The starting design is a nanobody that rests its CDR2, nearby framework and parts of its other loops against a largely helical face of the MmcQ protein from Ruminococcus.

Target: MISRRETVIAHIKSEYSVSPEYLFEGDFDTAVFRHNDTKKWFGIIMKVKCSTLGIEGEGTVDVMNVKCDPLLVDILVQRESFLRAYHMNKRLWVSILIDSEIEEGEIFGLIEQSFQLTDKKKGKKNDGDNLQKTRRKRP

Starting binder: EVQLVESGGGLVQPGRSLTLSCAASGSDLDRYAFGWYRQAPGKQRELVAAIRRAIILEADSVKGRFTISRDNAKNSIYLQMNSLRPEDTALYYCARGEPGREEPAYWGQGTQVTVSS

Backbone model:
């Protein structure tokens, strides 16, 4: 039995040969996915309190941020499985509630979009800067 | 030159189907997101469907009835509208997104869809 987080990690490893990185001191719940060559971020999974996200439920949920075409963000956030990006640029990223009823294939398709949008010449440099301001980075 | 030309609108009875087409000259369909918007008289324009490569999204108001698709060989974007209702009556626009911009950069002229008994 494996979690949705583990399913996503396995998929990214299989498709892109990218393993999660735990870049923040004392935080083993925040998994960052970067292009191997450029180190540009294309995904991040965080454990976030439901209250912090303004959603129903007790405890925490896994939230995955992916880079997303702004046109798509506006449709996606109409759905219960999506939120405007947590801790990242809300116009260029979207948050996915990966433990929700969202289909795995839809999560994988959004990861593929993010991978392509961050591939080399069109992506922003290190879009994770806002999150890094709020947490200590590992050496 | 980037141009978007919609076609396929018309007058139809409730429950019928229509297919809208958007000829997207000057655009690589694999590089950009495309959307169908609609605007009814006196209402705000709304995005009803969007596509980028394998990502296909329909707004909740039309989910299960409208399907966006594309054909790279014909350089065209389509909106299949099934089970049409009077509230679907609107001017329908094709639009191309631009990476890094909140609003689409390019819009078509629109094609009218009227659903009436």
């Amino acid at each position: 039995m494996i979690s949705r987080r583990e399913t996503v990690i396995a998929h990214i490893k299989s498709e892109y040969s990218v393993s999660p990185e735990y870049l923040f001191e004392g935080d083993f719940d925040t998994a960052v996915f970067r292009h191997n060559d450029t180190k540009k971020w294309f995904g991040i999974i965080m454990k976030v309190k439901c209250s912090t996200l303004g959603i129903e439920g007790e405890g925490t949920v896994d939230v995955m941020n992916v880079k997303c075409d702004p046109l798509l963000v506006d449709i996606l956030v109409q759905r219960e499985s999506f939120l405007r990006a947590y801790h990242m640029n809300k116009r260029l990223w979207v948050s996915i509630l990966i433990d929700s009823e969202i289909e795995e294939g839809e999560i994988f398709g959004l990861i593929e979009q993010s991978f392509q949008l961050t591939d080399k010449k069109k992506g922003k440099k290190n879009d994770g800067d806002n999150l890094q301001k709020t947490r200590r980075k590992r050496p | 030159e980037v141009q978007l030309v919609e076609s396929g609108g018309g007058l139809v009875q409730p429950g019928r189907s229509l297919t809208l087409s958007c000829a997207a000259s000057g655009s690589d369909l694999d590089r950009y997101a495309f959307g169908w918007y609609r605007q009814a008289p006196g209402k705000q324009r709304e995005l009803v469907a969007a596509i980028r490569r394998a990502i296909i999204l329909e707004a909740d108001s039309v989910k299960g009835r409208f399907t966006i698709s594309r054909d790279n060989a014909k350089n065209s974007i389509y909106l299949q509208m099934n089970s049409l209702r009077p509230e679907d009556t609107a001017l329908y626009y094709c639009a191309r997104g631009e990476p890094g911009r909140e609003e689409p950069a390019y819009w078509g002229q629109g094609t009218q869809v009227t659903v009436s008994s």

Numbering runs sequentially along each chain, not by an antibody scheme. Binder Ala33, Leu47, Ala50, Ile55 and Leu57 cover a hydrophobic patch made of target Leu71, Leu72, Ile75 and Leu76. Around it, binder Arg52 meets target Gln113, binder Arg53 hydrogen-bonds to target Gln116, and binder Glu102 lies against target Arg91. All structures and binding outcomes here are computed, not measured.

## Candidate 1

Binder Ala33 touches target Asp69 and Leu71. Is the design predicted to bind worse after A33S?

Result: No, about the same. Serine hydrogen-bonds to target Asp69 but gives up Leu71, probably an even trade. The edit is not kept.

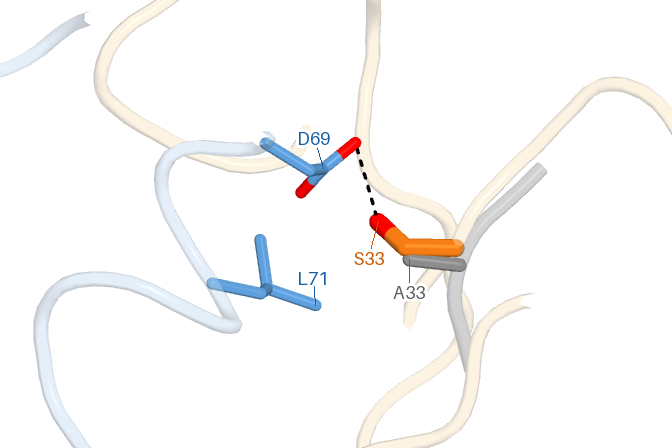
A33S beside target Asp69 and Leu71, with the old side chain gray, the new one orange and target residues blue. In every panel, a dashed line is a polar contact in that particular model; only those that persist from model to model count as bonds in the text.

## Candidate 2

In the binder's CDR3, Arg101 only grazes target Pro70. Does R101G enhance predicted binding?

Result: Yes, it does. The Gly101 backbone hydrogen-bonds to target Arg91, which binder Glu102 no longer touches. Glycine's flexibility may allow this approach. This becomes the best design so far.

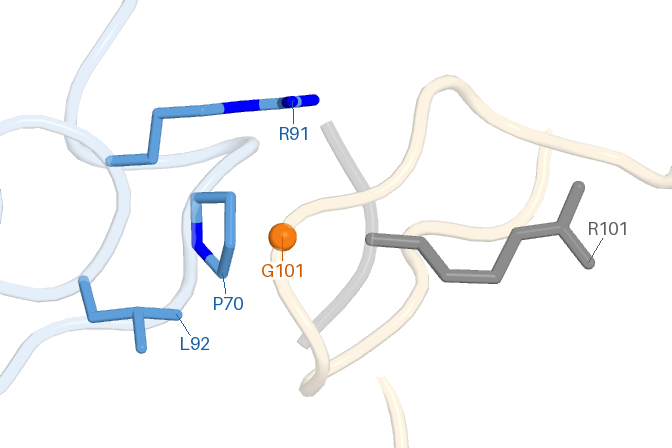
R101G with target Pro70, Arg91 and Leu92.

## Candidate 3

Binder Ala33 touches target Asp69 and Leu71, binder Leu57 covers target Leu72, Ile75 and Leu76, and binder Pro99 brushes target Asp69, Pro70 and Leu92. Does A33R + L57F + P99F weaken or strengthen the modelled association?

Result: It weakens it greatly, leaving no reliable pose. Three larger side chains may crowd the interface, but none can be blamed individually.

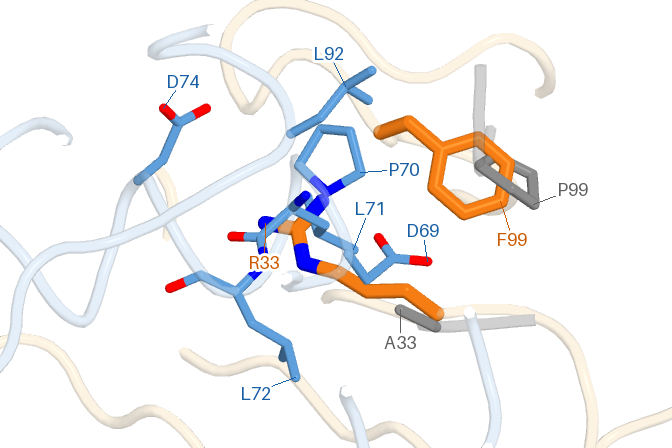
A33R + P99F near target Asp69, Pro70, Leu71 and Leu92.

## Candidate 4

Binder Arg52 contacts target Gln113, Gln116 and Leu117, binder Ile55 meets target Leu72, Leu110 and Gln113, and binder Gly101 bonds to target Arg91. Which way does R52H + I55M + G101W shift predicted affinity?

Result: Sharply downward. The binder cannot be placed with confidence, so contacts do not explain the drop.

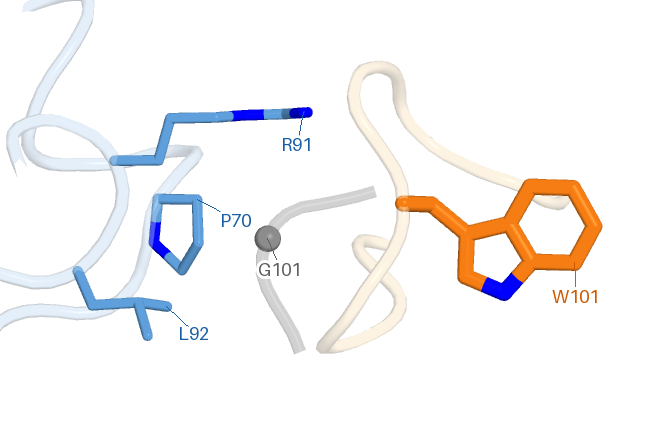
G101W with target Pro70, Arg91 and Leu92.

## Candidate 5

With R101G in place, binder Ala33 still touches target Asp69 and Leu71. Would you expect A33S to be a gain or a loss here?

Result: Seemingly a large loss in predicted binding. Serine again trades target Leu71 for a hydrogen bond to Asp69, but now binder Arg52 also loses target Gln113 and Gln116. The cost of an edit apparently depends on the rest of the binder.

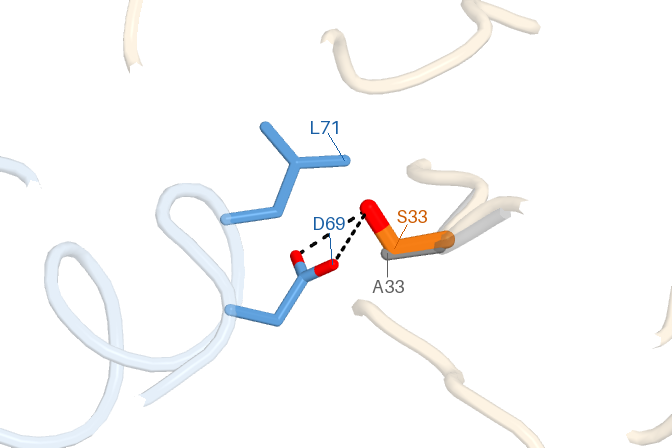
A33S with target Asp69 and Leu71.

## Candidate 6

Binder Ile56 has no steady partner on the target, binder Pro99 skims target Asp69, Pro70 and Leu92, and binder Gly101 bonds to target Arg91. Is predicted binding worse after I56A + P99E + G101R than in the best design so far?

Result: No, it is far better, and all three edits carry forward. Ala56 makes no steady contact, while Glu99 and the restored Arg101 only graze target Lys67 and Pro70, respectively. The benefit may be indirect: binder Arg52 trades its bond to target Gln116 for a salt bridge with Asp69, and the backbone of binder Glu58 hydrogen-bonds to target Arg79, although binder Tyr37 leaves target Leu71. No single edit can take the credit.

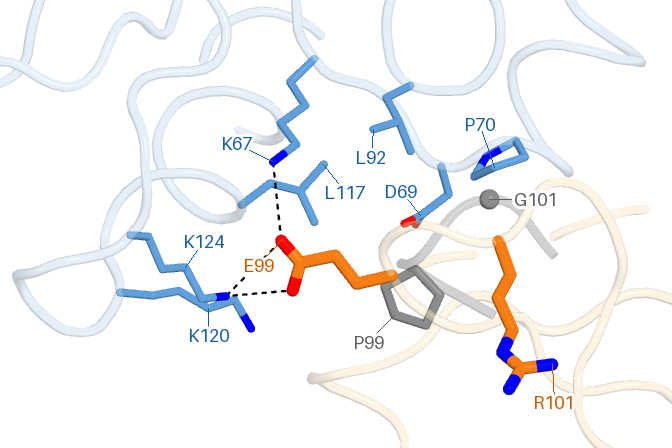
P99E + G101R near target Lys67, Asp69, Pro70 and Leu92.

## Candidate 7

Binder Arg52 contacts target Asp69, Gln113 and Leu117, binder Glu58 bonds to target Arg79, and binder Glu99 grazes target Lys67. Does R52F + E58Y + E99R enhance predicted binding?

Result: No, it reduces it greatly, and no dependable pose emerges. Removing two negative charges near basic target residues could hurt, though the edits are not separated.

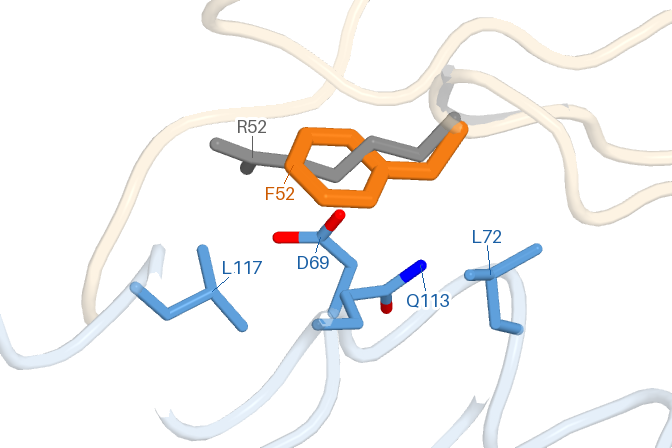
R52F with target Asp69, Leu72, Gln113 and Leu117.

## Candidate 8

Binder Arg53 hydrogen-bonds to target Gln116, binder Ala59 brushes target Ile75 and Gln78, and binder Arg101 skims target Pro70. Does R53K + A59G + R101W weaken or strengthen the computed association?

Result: It weakens it severely. Without a trustworthy model of the complex, the cause stays open.

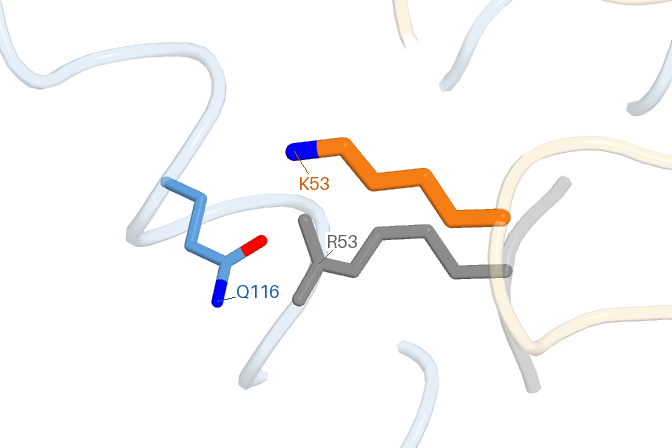
R53K with target Gln116.

## Candidate 9

In the binder's CDR2, Leu57 covers target Leu72, Ile75 and Leu76. In which direction does L57N move predicted affinity?

Result: Steeply downward. Asparagine keeps target Ile75 and hydrogen-bonds to Arg79, but loses both leucines. Binder Glu58 also loses its backbone bond to target Arg79. Leucine's fit probably both buries the patch and positions the neighboring backbone.

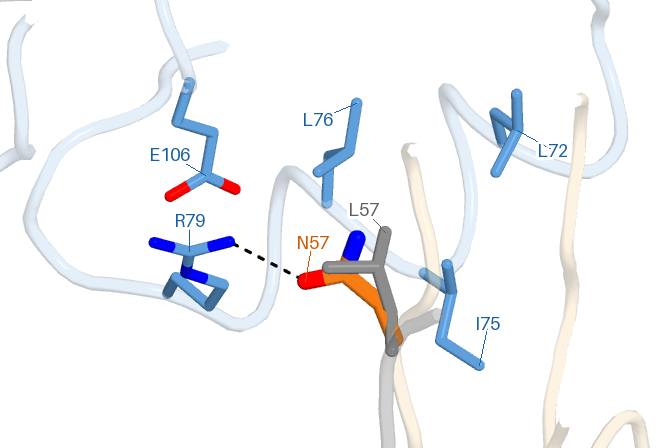
L57N with target Leu72, Ile75, Leu76 and Arg79.

## Candidate 10

Binder Leu57 therefore stays on its three hydrophobic partners. Would you call L57A a predicted gain or loss?

Result: Seemingly a loss. Alanine reaches only target Ile75, and the binder's Glu58 backbone bond disappears. New contacts from binder Ala50 to target Leu72 and binder Ile55 to target Gly109 apparently cannot compensate.

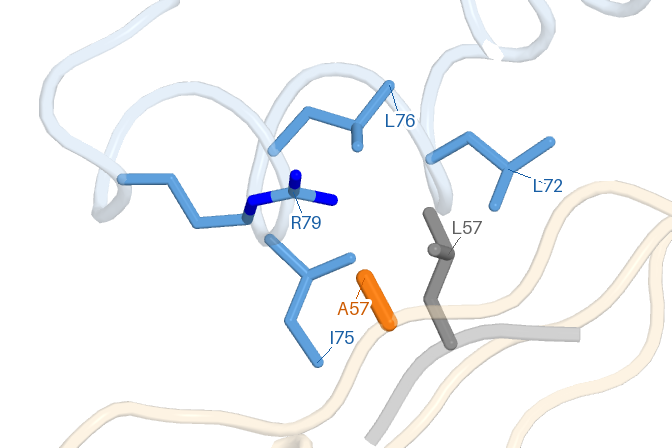
L57A with target Leu72, Ile75, Leu76 and Arg79.

## Candidate 11

L57D puts a charge where binder Leu57 meets the same patch. Is the design predicted to bind worse?

Result: Yes, it is. Aspartate keeps target Ile75 and forms a salt bridge with Arg79, but both leucine contacts and the binder's Glu58 backbone bond are lost. The salt bridge may explain why it costs less than asparagine.

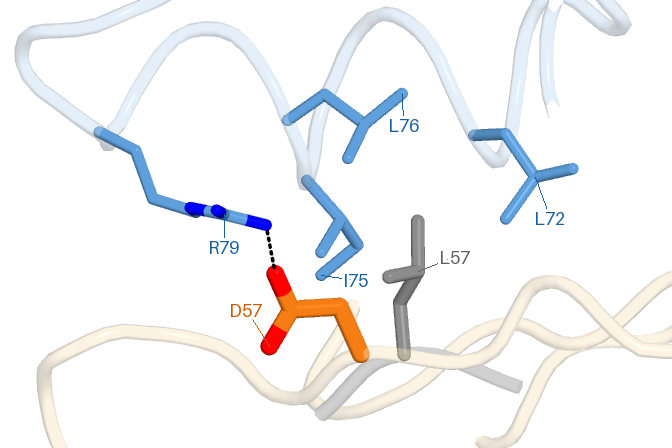
L57D with target Leu72, Ile75, Leu76 and Arg79.

## Candidate 12

L57Y offers an aromatic ring to target Leu72, Ile75 and Leu76 in place of leucine. Does it enhance modelled binding?

Result: No, it reduces it greatly. Tyrosine lies against target Ile75, Leu76 and Arg79 and hydrogen-bonds to Glu106, yet loses Leu72. The binder's Glu58 backbone bond goes again, suggesting that fit matters more than reach.

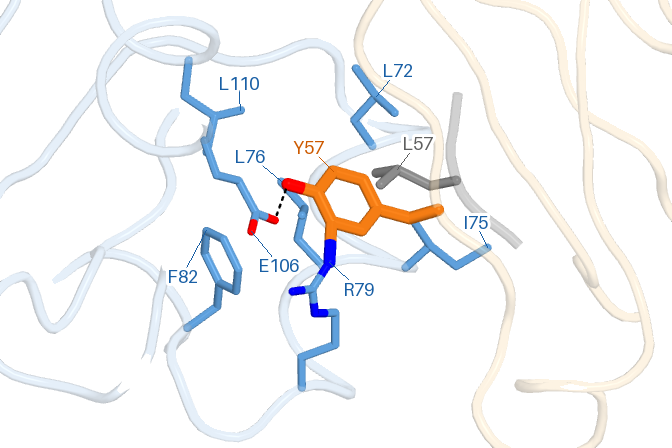
L57Y with target Leu72, Ile75, Leu76, Arg79 and Glu106.

## Candidate 13

Binder Arg52, in CDR2, forms a salt bridge with target Asp69 and rests on Gln113 and Leu117. Does R52F alone weaken or strengthen the predicted association?

Result: It does neither. Phenylalanine keeps target Gln113 and Leu117 and adds Leu72, perhaps repaying the lost salt bridge with hydrophobic contact. Candidate 7's drop thus probably involves its other edits. Arginine stays.

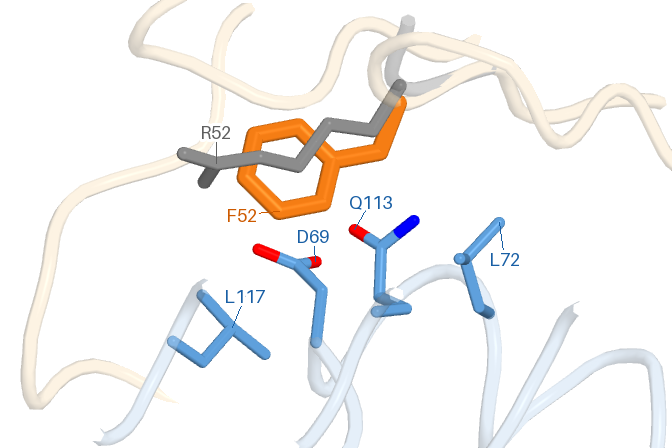
R52F with target Asp69, Leu72, Gln113 and Leu117.

## Candidate 14

Binder Ile55 sits against target Leu72, Leu110 and Gln113, while binder Glu99 and Arg101 graze target Lys67 and Pro70, respectively. Which way does I55M + E99R + R101L shift expected affinity?

Result: Far downward, with no convincing pose to explain why. I55M and E99R each appear in an earlier large loss, but neither has been tried alone.

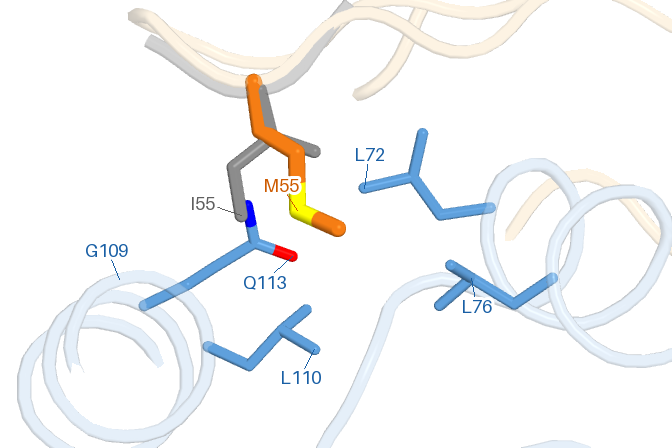
I55M with target Leu72, Leu110 and Gln113.

## Candidate 15

Binder Glu99 scarcely reaches target Lys67. In your view, is E99Q a gain or a loss for predicted binding?

Result: Seemingly a wash. Glutamine hydrogen-bonds to the backbone of target Leu117, while binder Arg52 loses some contact with target Asp69. The negative charge appears dispensable, but the edit is not kept.

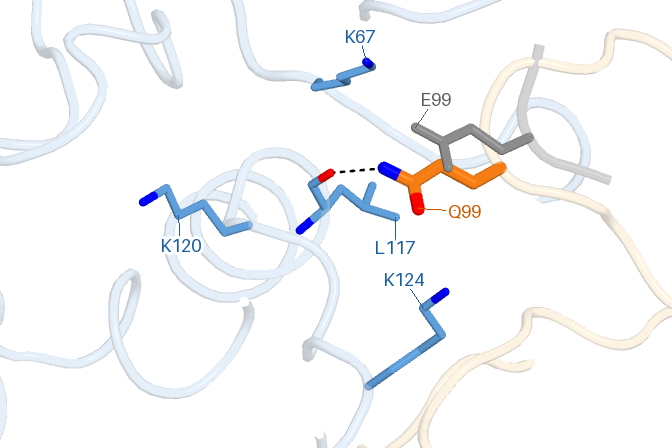
E99Q with target Lys67 and Leu117.

## Candidate 16

L57P places a rigid ring where binder Leu57 touches target Leu72, Ile75 and Leu76. Is predicted binding worse than in the best design so far?

Result: Yes, it is worse. Proline keeps all three partners, yet binder Glu58 loses its backbone bond to target Arg79. Covering the patch seems insufficient without a suitable backbone shape.

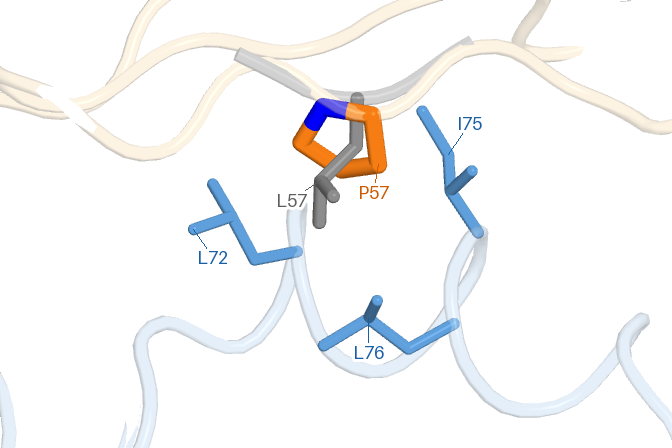
L57P with target Leu72, Ile75 and Leu76.

## Candidate 17

Binder Glu99, in CDR3, still only brushes target Lys67. Does E99W enhance predicted binding?

Result: Yes, it does, and the edit is kept. Tryptophan nestles against target Lys67, Cys68, Asp69, Leu92, Leu117 and Asp127. Its backbone hydrogen-bonds to target Asp69, and its side chain to the backbone of target Leu92. Binder Gly100 adds a backbone-to-backbone bond with target Arg91, though binder Ile55 leaves target Leu72. The broad ring likely fills space that proline, glutamate and glutamine leave open.

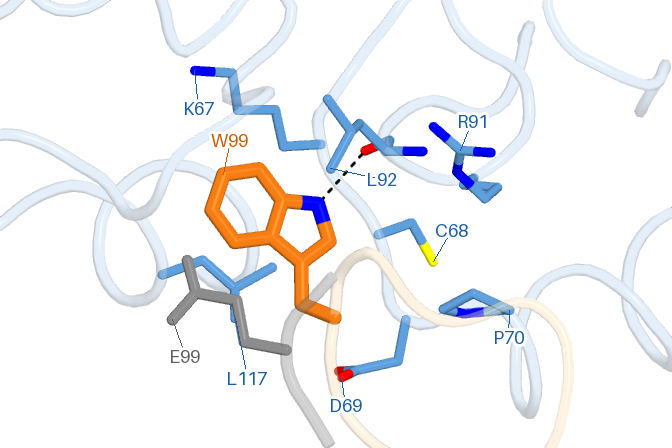
E99W with target Lys67, Cys68, Asp69, Arg91, Leu92 and Leu117.

## The design and its target

The best design overall is candidate 17: EVQLVESGGGLVQPGRSLTLSCAASGSDLDRYAFGWYRQAPGKQRELVAAIRRAIALEADSVKGRFTISRDNAKNSIYLQMNSLRPEDTALYYCARGEWGREEPAYWGQGTQVTVSS

It differs from the start by I56A + P99W and is predicted to bind far better, with a confidently modelled interface.

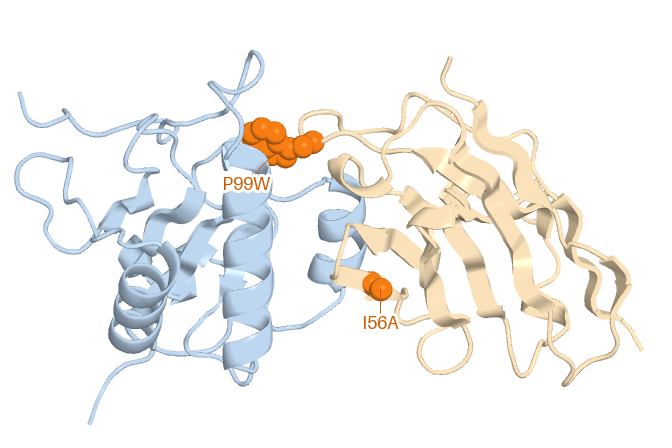
The whole final complex, with the target pale blue, the binder pale orange and side chains that differ from the start as orange spheres.

The predictions favor hydrophobic cover for target Leu71, Leu72, Ile75 and Leu76, supplied by binder Ala33, Leu47, Ala50, Leu57 and Pro104. Leucine suits binder position 57 best: every single replacement tried lowers predicted binding and loses the neighboring backbone bond to target Arg79. At binder position 99, they favor tryptophan, which combines broad contact with hydrogen bonding.

Along the target's other helix, binder Ile55 provides aliphatic contact, binder Arg53 bonds to target Gln116, and binder position 52 accepts arginine or phenylalanine. Binder Ala56 accompanies a large predicted gain, but its own role is not isolated.

The predictions discourage trading hydrophobic contact for a polar bond at binder positions 33 and 57. They also disfavor the tested combinations that alter an established contact along with other residues, although the individual culprits remain unknown.